An antibody Fv against a bacterial pterin-4-alpha-carbinolamine dehydratase

The target was a putative pterin-4-alpha-carbinolamine dehydratase from bacteria. The site consisted mostly of loops, with contributions from nearby helices and strands. All structures and binding outcomes here were computed from models of the complex, and none was measured.

Target sequence: MTREEFEPMLKELKGWEIKNDERLLKSYKFNDFKSSLKLANEIGELAERENHHPDLLVRWGELGIELWTHAVGGLTESDFILAAKIDKIKE

Starting Fv: VH: QVQLKESGPGLVAPSQSLSITCTVSGFSLTKYDVHWVRQPPGKGLEWLGVIHRRGGASYNSALMSRVSISKDNSKSQVFLKMKSLQTDDTAMYYCARLNTEGGLKMIGLDYWGQGTSVTVSS VL: QAVVTQESALTTSPGETVTLTCRSSTGAITPAQGANWVQEKPDHLFTGLIGGTNRRFPGVPARFSGSLIGDKAALTITGAQTEDEAIYFCALVFSREMVFGGGTKLTVL

A model of the two together, with the target as the first chain:
Amino acid sequence: MTREEFEPMLKELKGWEIKNDERLLKSYKFNDFKSSLKLANEIGELAERENHHPDLLVRWGELGIELWTHAVGGLTESDFILAAKIDKIKE
Amino acid sequence: QVQLKESGPGLVAPSQSLSITCTVSGFSLTKYDVHWVRQPPGKGLEWLGVIHRRGGASYNSALMSRVSISKDNSKSQVFLKMKSLQTDDTAMYYCARLNTEGGLKMIGLDYWGQGTSVTVSS
Amino acid sequence: QAVVTQESALTTSPGETVTLTCRSSTGAITPAQGANWVQEKPDHLFTGLIGGTNRRFPGVPARFSGSLIGDKAALTITGAQTEDEAIYFCALVFSREMVFGGGTKLTVL
């Protein structure tokens, strides 16, 4: 996807940023490890249903999320669809 | 002219390691991903992995413990390494370029090497 | 892993229109999966034909076209020629992997 293609979809998302036009990133902050792990598991169940899987980094007080389509080395519409669904988990 | 050419050992003993070099010309490894694909005799194509234009690699999940892909941008070379070979690793091995021109609208493996035959036998 | 299914063999005649299909075990194929088509000729000569579902790579004859039809991706050869006798693979882009179909042997008689 080009920048012109993904910018409208990025605007529909909450707190996601794009790195090098190839990665879609978001971080959630918490006050303990348990909350980070809980959200990671919820995202994991969603990813299995969607057959599209993020990279997750579970830390004390933080969950880092990286979305990209590894097979093509960049972003596809599928990355943005999953990001939007992730946003709805914490809505 | 875009070209890819594989060079490998031909014959490998069971349990040994495989190294294949893909030499490219007519394009930069900093602008295009290169994929590795194999075809066992009489069978279809199996995707092995990809080396990304910005560096880093992704692998077929069934093989990722045994496969490593790297590159040298300045030498226009991509390397496939595979360990613990068995007889069912006998195949033609190919490198292919992922087309990313026009963004991802033309995504697909446009140019392929001629392949190199690898036989795993004692 | 997702399974990509193609017809094992099809036969056509010179001048006829033939359509090869590609189906995903995960459901309807979407534009995001970037269906792409590759031709294998003897001996092990692979050439990309179609990328991004429907875009011909440079140098590919105009008789080759790609589309989505219903739930499937399709490669259509309008006015098949004897040199089109080959094996045709589709490939689909998934999150972490590219997956090939089993290939369709096209015979032109």
């Amino acid at each position: 996807m080009t920048r012109e293609e993904f910018e409208p979809m990025l605007k529909e998302l909450k707190g996601w940023e794009i790195k090098n036009d190839e990665r879609l990133l978001k971080s959630y902050k918490f006050n303990d490890f348990k909350s980070s792990l809980k959200l990671a598991n919820e995202i994991g169940e969603l990813a299995e249903r969607e057959n599209h899987h993020p990279d997750l980094l579970v830390r004390w007080g933080e969950l880092g999320i990286e979305l990209w389509t590894h097979a093509v080395g960049g972003l596809t519409e599928s990355d943005f669809i999953l990001a939007a669904k992730i946003d709805k988990i914490k809505e | 002219q875009v070209q890819l050419k594989e060079s490998g050992p031909g014959l490998v003993a069971p349990s040994q390691s495989l190294s294949i070099t893909c030499t490219v010309s007519g394009f930069s490894l900093t602008k295009y991903d290169v994929h590795w694909v194999r075809q066992p005799p009489g069978k279809g194509l199996e995707w092995l992995g990809v080396i990304h234009r910005r560096g880093g690699a992704s692998y077929n999940s069934a093989l990722m413990s045994r496969v490593s892909i790297s590159k040298d941008n300045s030498k226009s070379q991509v390397f496939l390494k595979m360990k613990s070979l068995q007889t069912d690793d006998t195949a033609m091995y190919y490198c292919a370029r992922l087309n990313t021109e026009g963004g991802l609208k033309m995504i697909g493996l446009d140019y392929w090497g001629q392949g190199t035959s690898v036989t795993v036998s004692s | 892993q997702a399974v990509v299914t193609q017809e094992s063999a099809l036969t056509t005649s010179p001048g006829e229109t033939v359509t090869l299909t590609c189906r995903s075990s995960t459901g309807a194929i979407t534009p995001a999966q970037g269906a792409n088509w590759v031709q294998e000729k003897p001996d092990h000569l692979f050439t990309g034909l179609i990328g991004g579902t429907n875009r011909r790579f440079p140098g590919v004859p105009a008789r080759f076209s790609g589309s989505l039809i219903g739930d499937k991706a399709a490669l259509t050869i309008t006015g098949a020629q004897t040199e089109d006798e080959a094996i045709y693979f589709c490939a689909l882009v998934f999150s972490r992997e590219m997956v090939f179909g089993g290939g369709t042997k096209l015979t032109v008689l």

HC and LC denote the binder's heavy and light chains, each numbered sequentially, and residues without either prefix belong to the target. At the start, the Fv gathered around the target loop from W68 to G73, with salt bridges to E22 and D55.

The first candidate, HC R54E, reversed the charge of a CDR-H2 arginine that lay against E22 and formed a salt bridge with it. Our calculations indicated that the change disfavored complex formation. The model could not place this variant reliably, but repulsion between the new glutamate and E22 was a plausible cause.

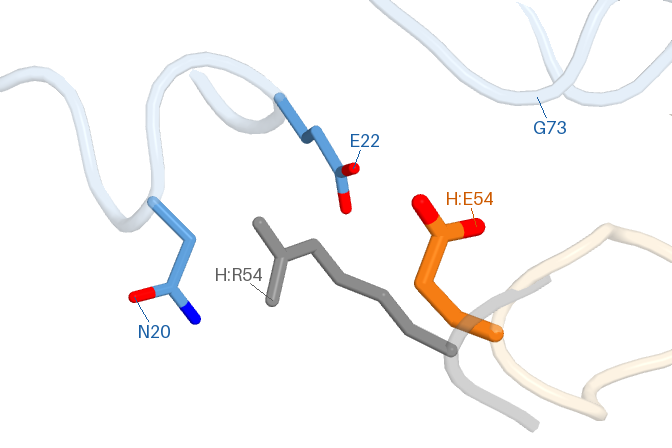
HC R54E near N20, E22 and G73, with the old side chain gray, the new one orange and target residues blue. Here and below, any dashes link polar atoms that lie close in one sampled model; the text follows the consensus of the predictions, so the two can differ.

HC H52Y enlarged a CDR-H2 ring that rested on W68 and G73. The variant's predicted affinity was maintained. Tyrosine kept those contacts, leaned on H70 and hydrogen-bonded to its backbone, but HC S58 lost its own bond to H70, perhaps making an even trade.

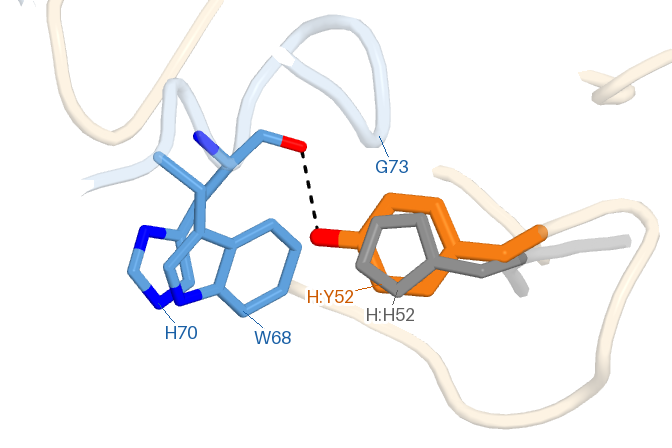
HC H52Y with W68, H70 and G73.

LC A35T altered a CDR-L1 alanine that had no lasting contact with the target. Computed affinity turned out essentially unchanged. Threonine did not engage the target either, and contacts gained elsewhere with N20 and A71 brought no evident benefit.

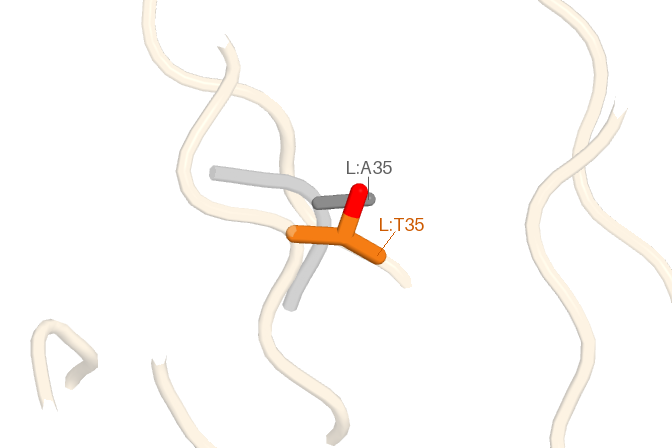
LC A35T, with no target residue near enough to draw.

LC E97D shortened a CDR-L3 glutamate that only grazed A71. The models suggested that this Fv might well bind just as before. Aspartate kept the charge and the same marginal contact, which probably explained the indifference, although other residues picked up contacts with H53, H70 and A71.

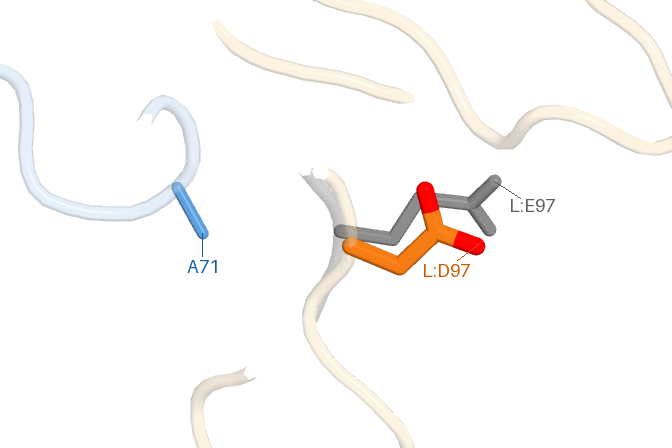
LC E97D beside A71.

LC R96M replaced a CDR-L3 arginine that paired with D55 and both hydrogen-bonded to and lay along H70. In silico, affinity was on par with the current lead, still the starting Fv. Methionine kept only the packing, and HC S58 also let go of H70, while hydrogen bonds to H53 and A71 appeared elsewhere. The D55 salt bridge therefore seemed replaceable.

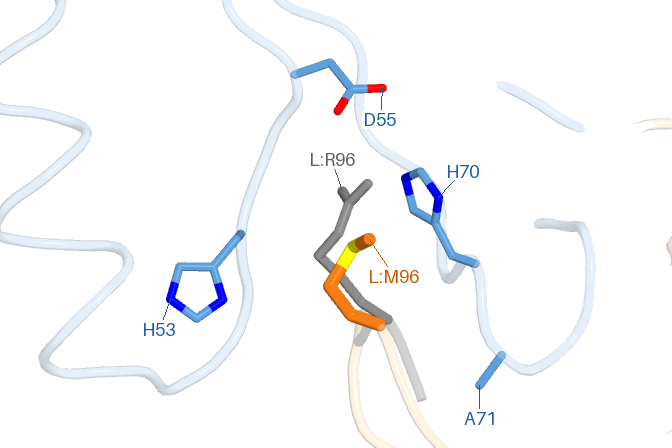
LC R96M with H53, D55, H70 and A71.

LC S95I changed the neighboring serine, which touched H52, hydrogen-bonded to the H53 backbone and paired main chain to main chain with H70. Our calculations indicated a neutral effect on complex formation. Isoleucine gave up the H53 bond, kept the other contacts and added a main-chain bond to A71, possibly in compensation.

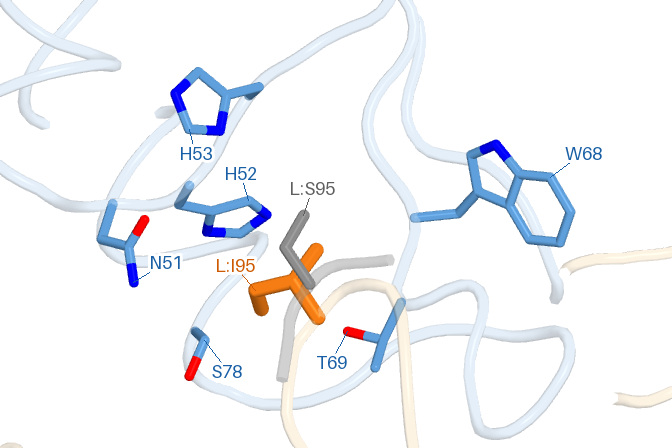
LC S95I among N51, H52, H53 and W68.

HC L104S put a small polar residue in place of a CDR-H3 leucine lying against M1 and T76. Predicted affinity increased, and this candidate became the current lead. Serine still touched M1 and now hydrogen-bonded to E5 through both its backbone and its hydroxyl, while HC H35 gained a bond to the A71 backbone. Offering donors to the E5 carboxylate was probably worth more than the leucine's packing.

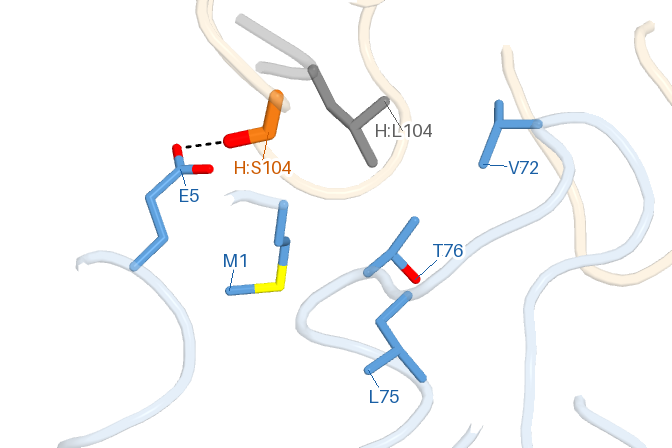
HC L104S with M1, E5 and T76.

LC T53R lengthened a CDR-L2 residue that had made no consistent contact. Computed affinity turned out higher, and the change was carried forward. Arginine formed a salt bridge with the helical residue E77, and LC T26 came against N51. A long, positive side chain had apparently reached an acid that threonine could not.

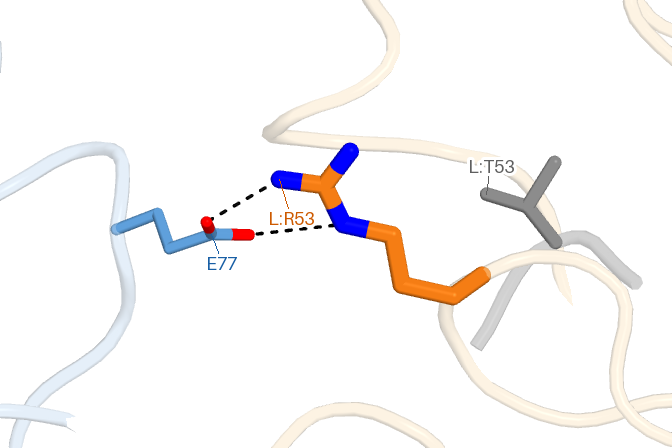
LC T53R and E77, with the previous binder superimposed on the new pose.

LC G34L added a side chain at a CDR-L1 glycine with no stable partner on the target. By prediction, the Fv might well bind as avidly as before, and the current lead stood. Leucine reached T76 and LC A32 met S78, but extra packing on these small polar residues seemed to count for little.

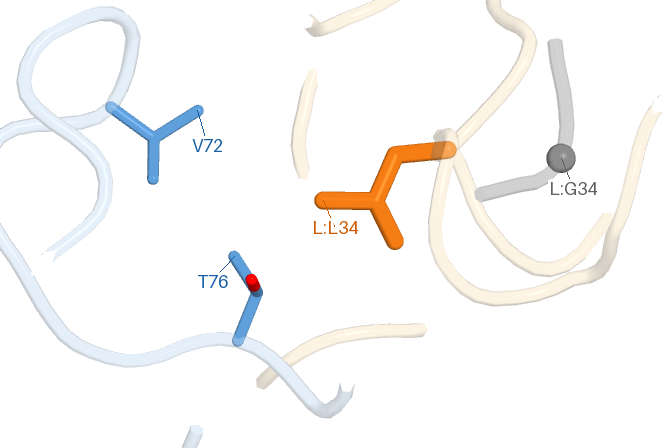
LC G34L near V72 and T76, with the previous binder superimposed on the new pose.

HC D33L replaced a CDR-H1 aspartate that merely brushed V72 and G73. In silico, affinity improved over the current lead, and the change was kept. Leucine settled against V72. Elsewhere LC M98 met A71, HC H52 left G73, and HC R54 shifted its packing from E22 to N20 while keeping its salt bridge. The valine likely preferred a nonpolar neighbor to a carboxylate, which is costly to strip of water.

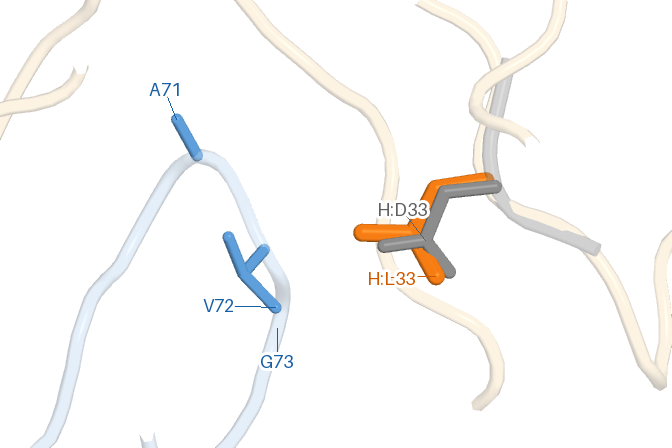
HC D33L with A71, V72 and G73.

HC R54Y + LC R96Q exchanged two arginines, the first touching N20 and paired with E22, the second holding H70 and paired with D55. Our calculations indicated that the combination disfavored complex formation. Tyrosine rested on E22 and glutamine retained the H70 contacts, but both salt bridges disappeared, as did a bond from HC R53 to the G73 backbone. The earlier single changes pointed to HC R54 as the costlier loss, though this pair could not settle that.

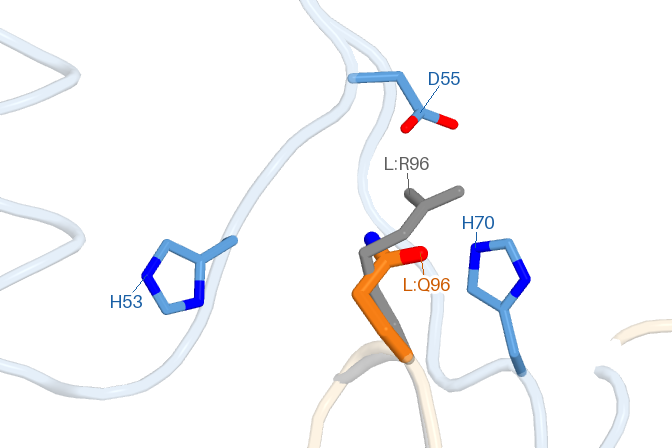
LC R96Q with H53, D55 and H70.

HC S104Y + LC R96K changed the serine bonded to E5 and the arginine engaging D55 and H70. The variant's modelled affinity was maintained, and neither change was adopted. Tyrosine lost the side-chain bond to E5 but kept the backbone one and spread over M1, E5 and E77. Lysine preserved the salt bridge and packing without the H70 hydrogen bond. Added packing may have balanced the lost bonds.

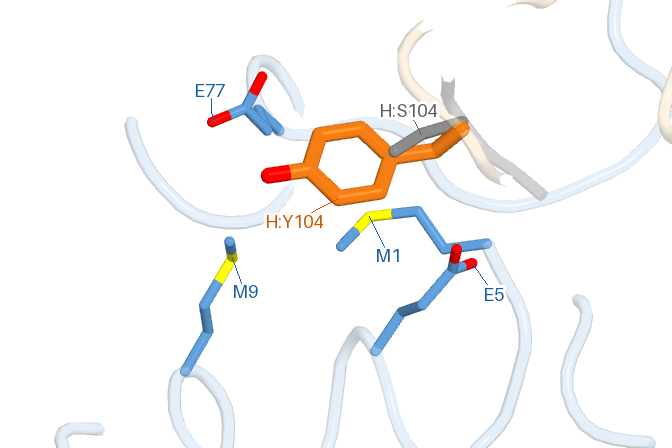
HC S104Y with M1, E5, M9 and E77.

LC S95L returned to the CDR-L3 serine, which by now nestled against H52 and H53 and bonded to the backbones of H53 and H70. Predicted affinity turned out far lower. Leucine kept the packing and the H70 bond but lost the bond to H53, and contacts of LC A32 with E77 and LC M98 with A71 vanished. Isoleucine had lost the same bond harmlessly in an earlier background, so that alone did not explain the drop. Leucine's shape may have unsettled the light chain's fit.

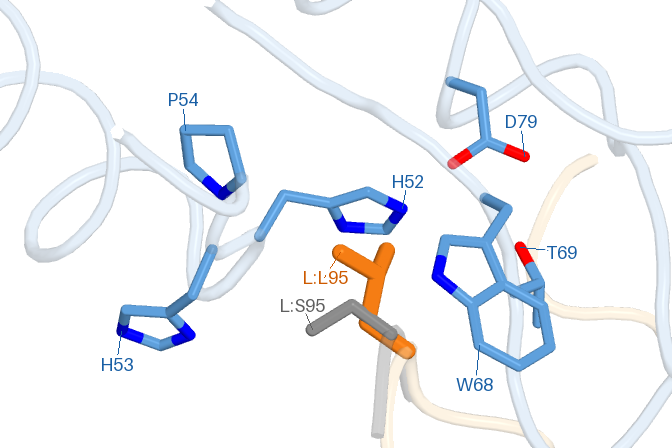
LC S95L among H52, H53, W68 and T69.

HC H35K + HC H52F replaced a CDR-H1 histidine that touched A71 and bonded to its backbone, together with the CDR-H2 histidine on W68. The models suggested that this Fv might well bind much less avidly. Lysine kept the bond but not the packing, and phenylalanine covered W68 and G73. HC S58 lost H70 and HC R54 lost N20, while the light chain gained contacts with A71 and V72. Since tyrosine had been tolerated in place of HC H52, a charge pushed against the central loop was the likelier culprit, but neither change was tested alone.

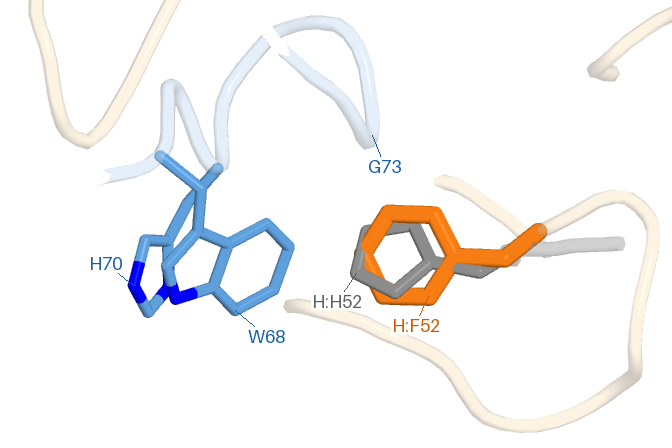
HC H52F with W68, H70 and G73.

LC R53K + LC S95Q altered the arginine paired with E77 and the serine contacting H52, H53 and H70. In silico, affinity improved, and the pair entered the current lead. Lysine held the salt bridge. Glutamine kept the serine's contacts and added a side-chain bond to the W68 backbone and a main-chain bond to A71, although HC S58 left H70 and HC H35 stopped packing against A71. An amide suits exposed backbone groups and may have driven the gain, but its share could not be separated from the lysine's.

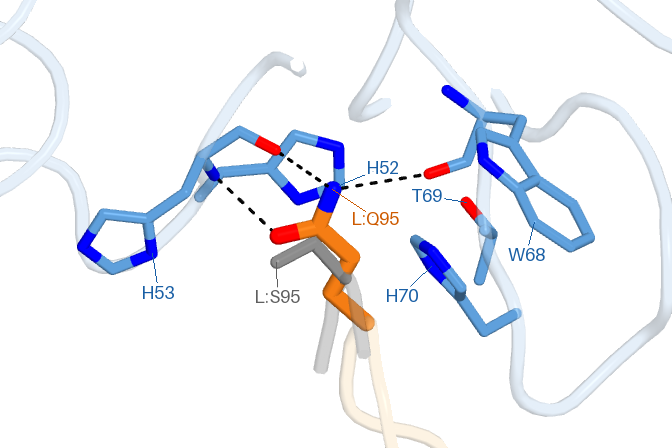
LC S95Q among H52, H53, W68, T69 and H70.

HC L98V shortened a CDR-H3 leucine that pressed on V72. Our calculations indicated that this disfavored complex formation, so leucine stayed. Valine made no sustained contact, and the bonds from HC H35 to A71 and HC R53 to G73 were lost, despite fresh packing by HC V50 and HC S58. Leucine's reach probably helped seat the whole loop.

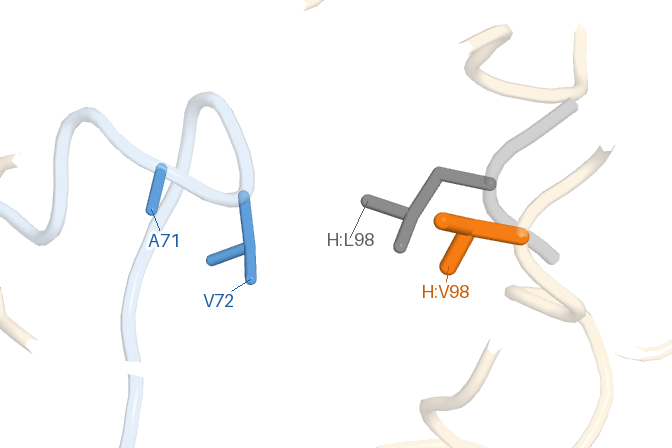
HC L98V beside A71 and V72.

HC S104T added a methyl group to the serine bonded to E5. Predicted affinity was maintained, and serine was retained. Threonine made the same hydrogen bonds and also leaned on M1 and E5, suggesting that more packing added little once E5 was engaged.

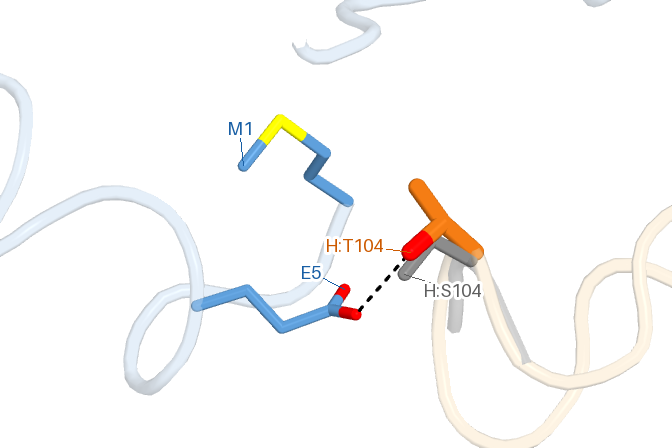
HC S104T with M1 and E5.

The best design overall thus carried HC D33L + HC L104S + LC T53K + LC S95Q. It was predicted to bind far better than the starting Fv, and its interface was modelled with confidence.

Final Fv: VH: QVQLKESGPGLVAPSQSLSITCTVSGFSLTKYLVHWVRQPPGKGLEWLGVIHRRGGASYNSALMSRVSISKDNSKSQVFLKMKSLQTDDTAMYYCARLNTEGGSKMIGLDYWGQGTSVTVSS VL: QAVVTQESALTTSPGETVTLTCRSSTGAITPAQGANWVQEKPDHLFTGLIGGKNRRFPGVPARFSGSLIGDKAALTITGAQTEDEAIYFCALVFQREMVFGGGTKLTVL

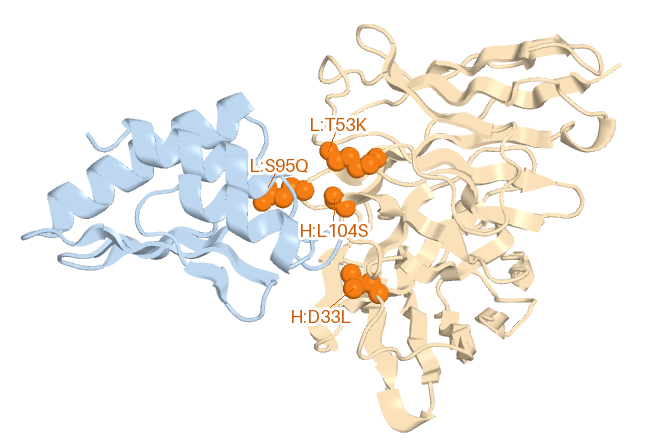
The final complex, with the target pale blue, the binder pale orange and side chains that differ from the start as orange spheres.

Taken together, the predictions favored a nonpolar center surrounded by hydrogen bonds to the target's backbone. HC L33 and HC L98 supplied aliphatic side chains long enough to reach V72, HC H35 bonded to A71, and the ring of HC H52 covered W68. LC Q95, introduced alongside LC K53, offered a polar side chain to the backbones of H53 and W68. The surrounding acids were best met by HC R53 and HC R54 at E22, arginine or lysine at LC position 53 for E77, and serine or threonine at HC position 104 for E5. LC position 96 was more forgiving, with every tolerated residue still lying against H70. The predictions argued against giving up the positive charge at HC position 54, leaving an acid beside V72, shortening HC L98, placing leucine at LC position 95, or combining HC H35K + HC H52F.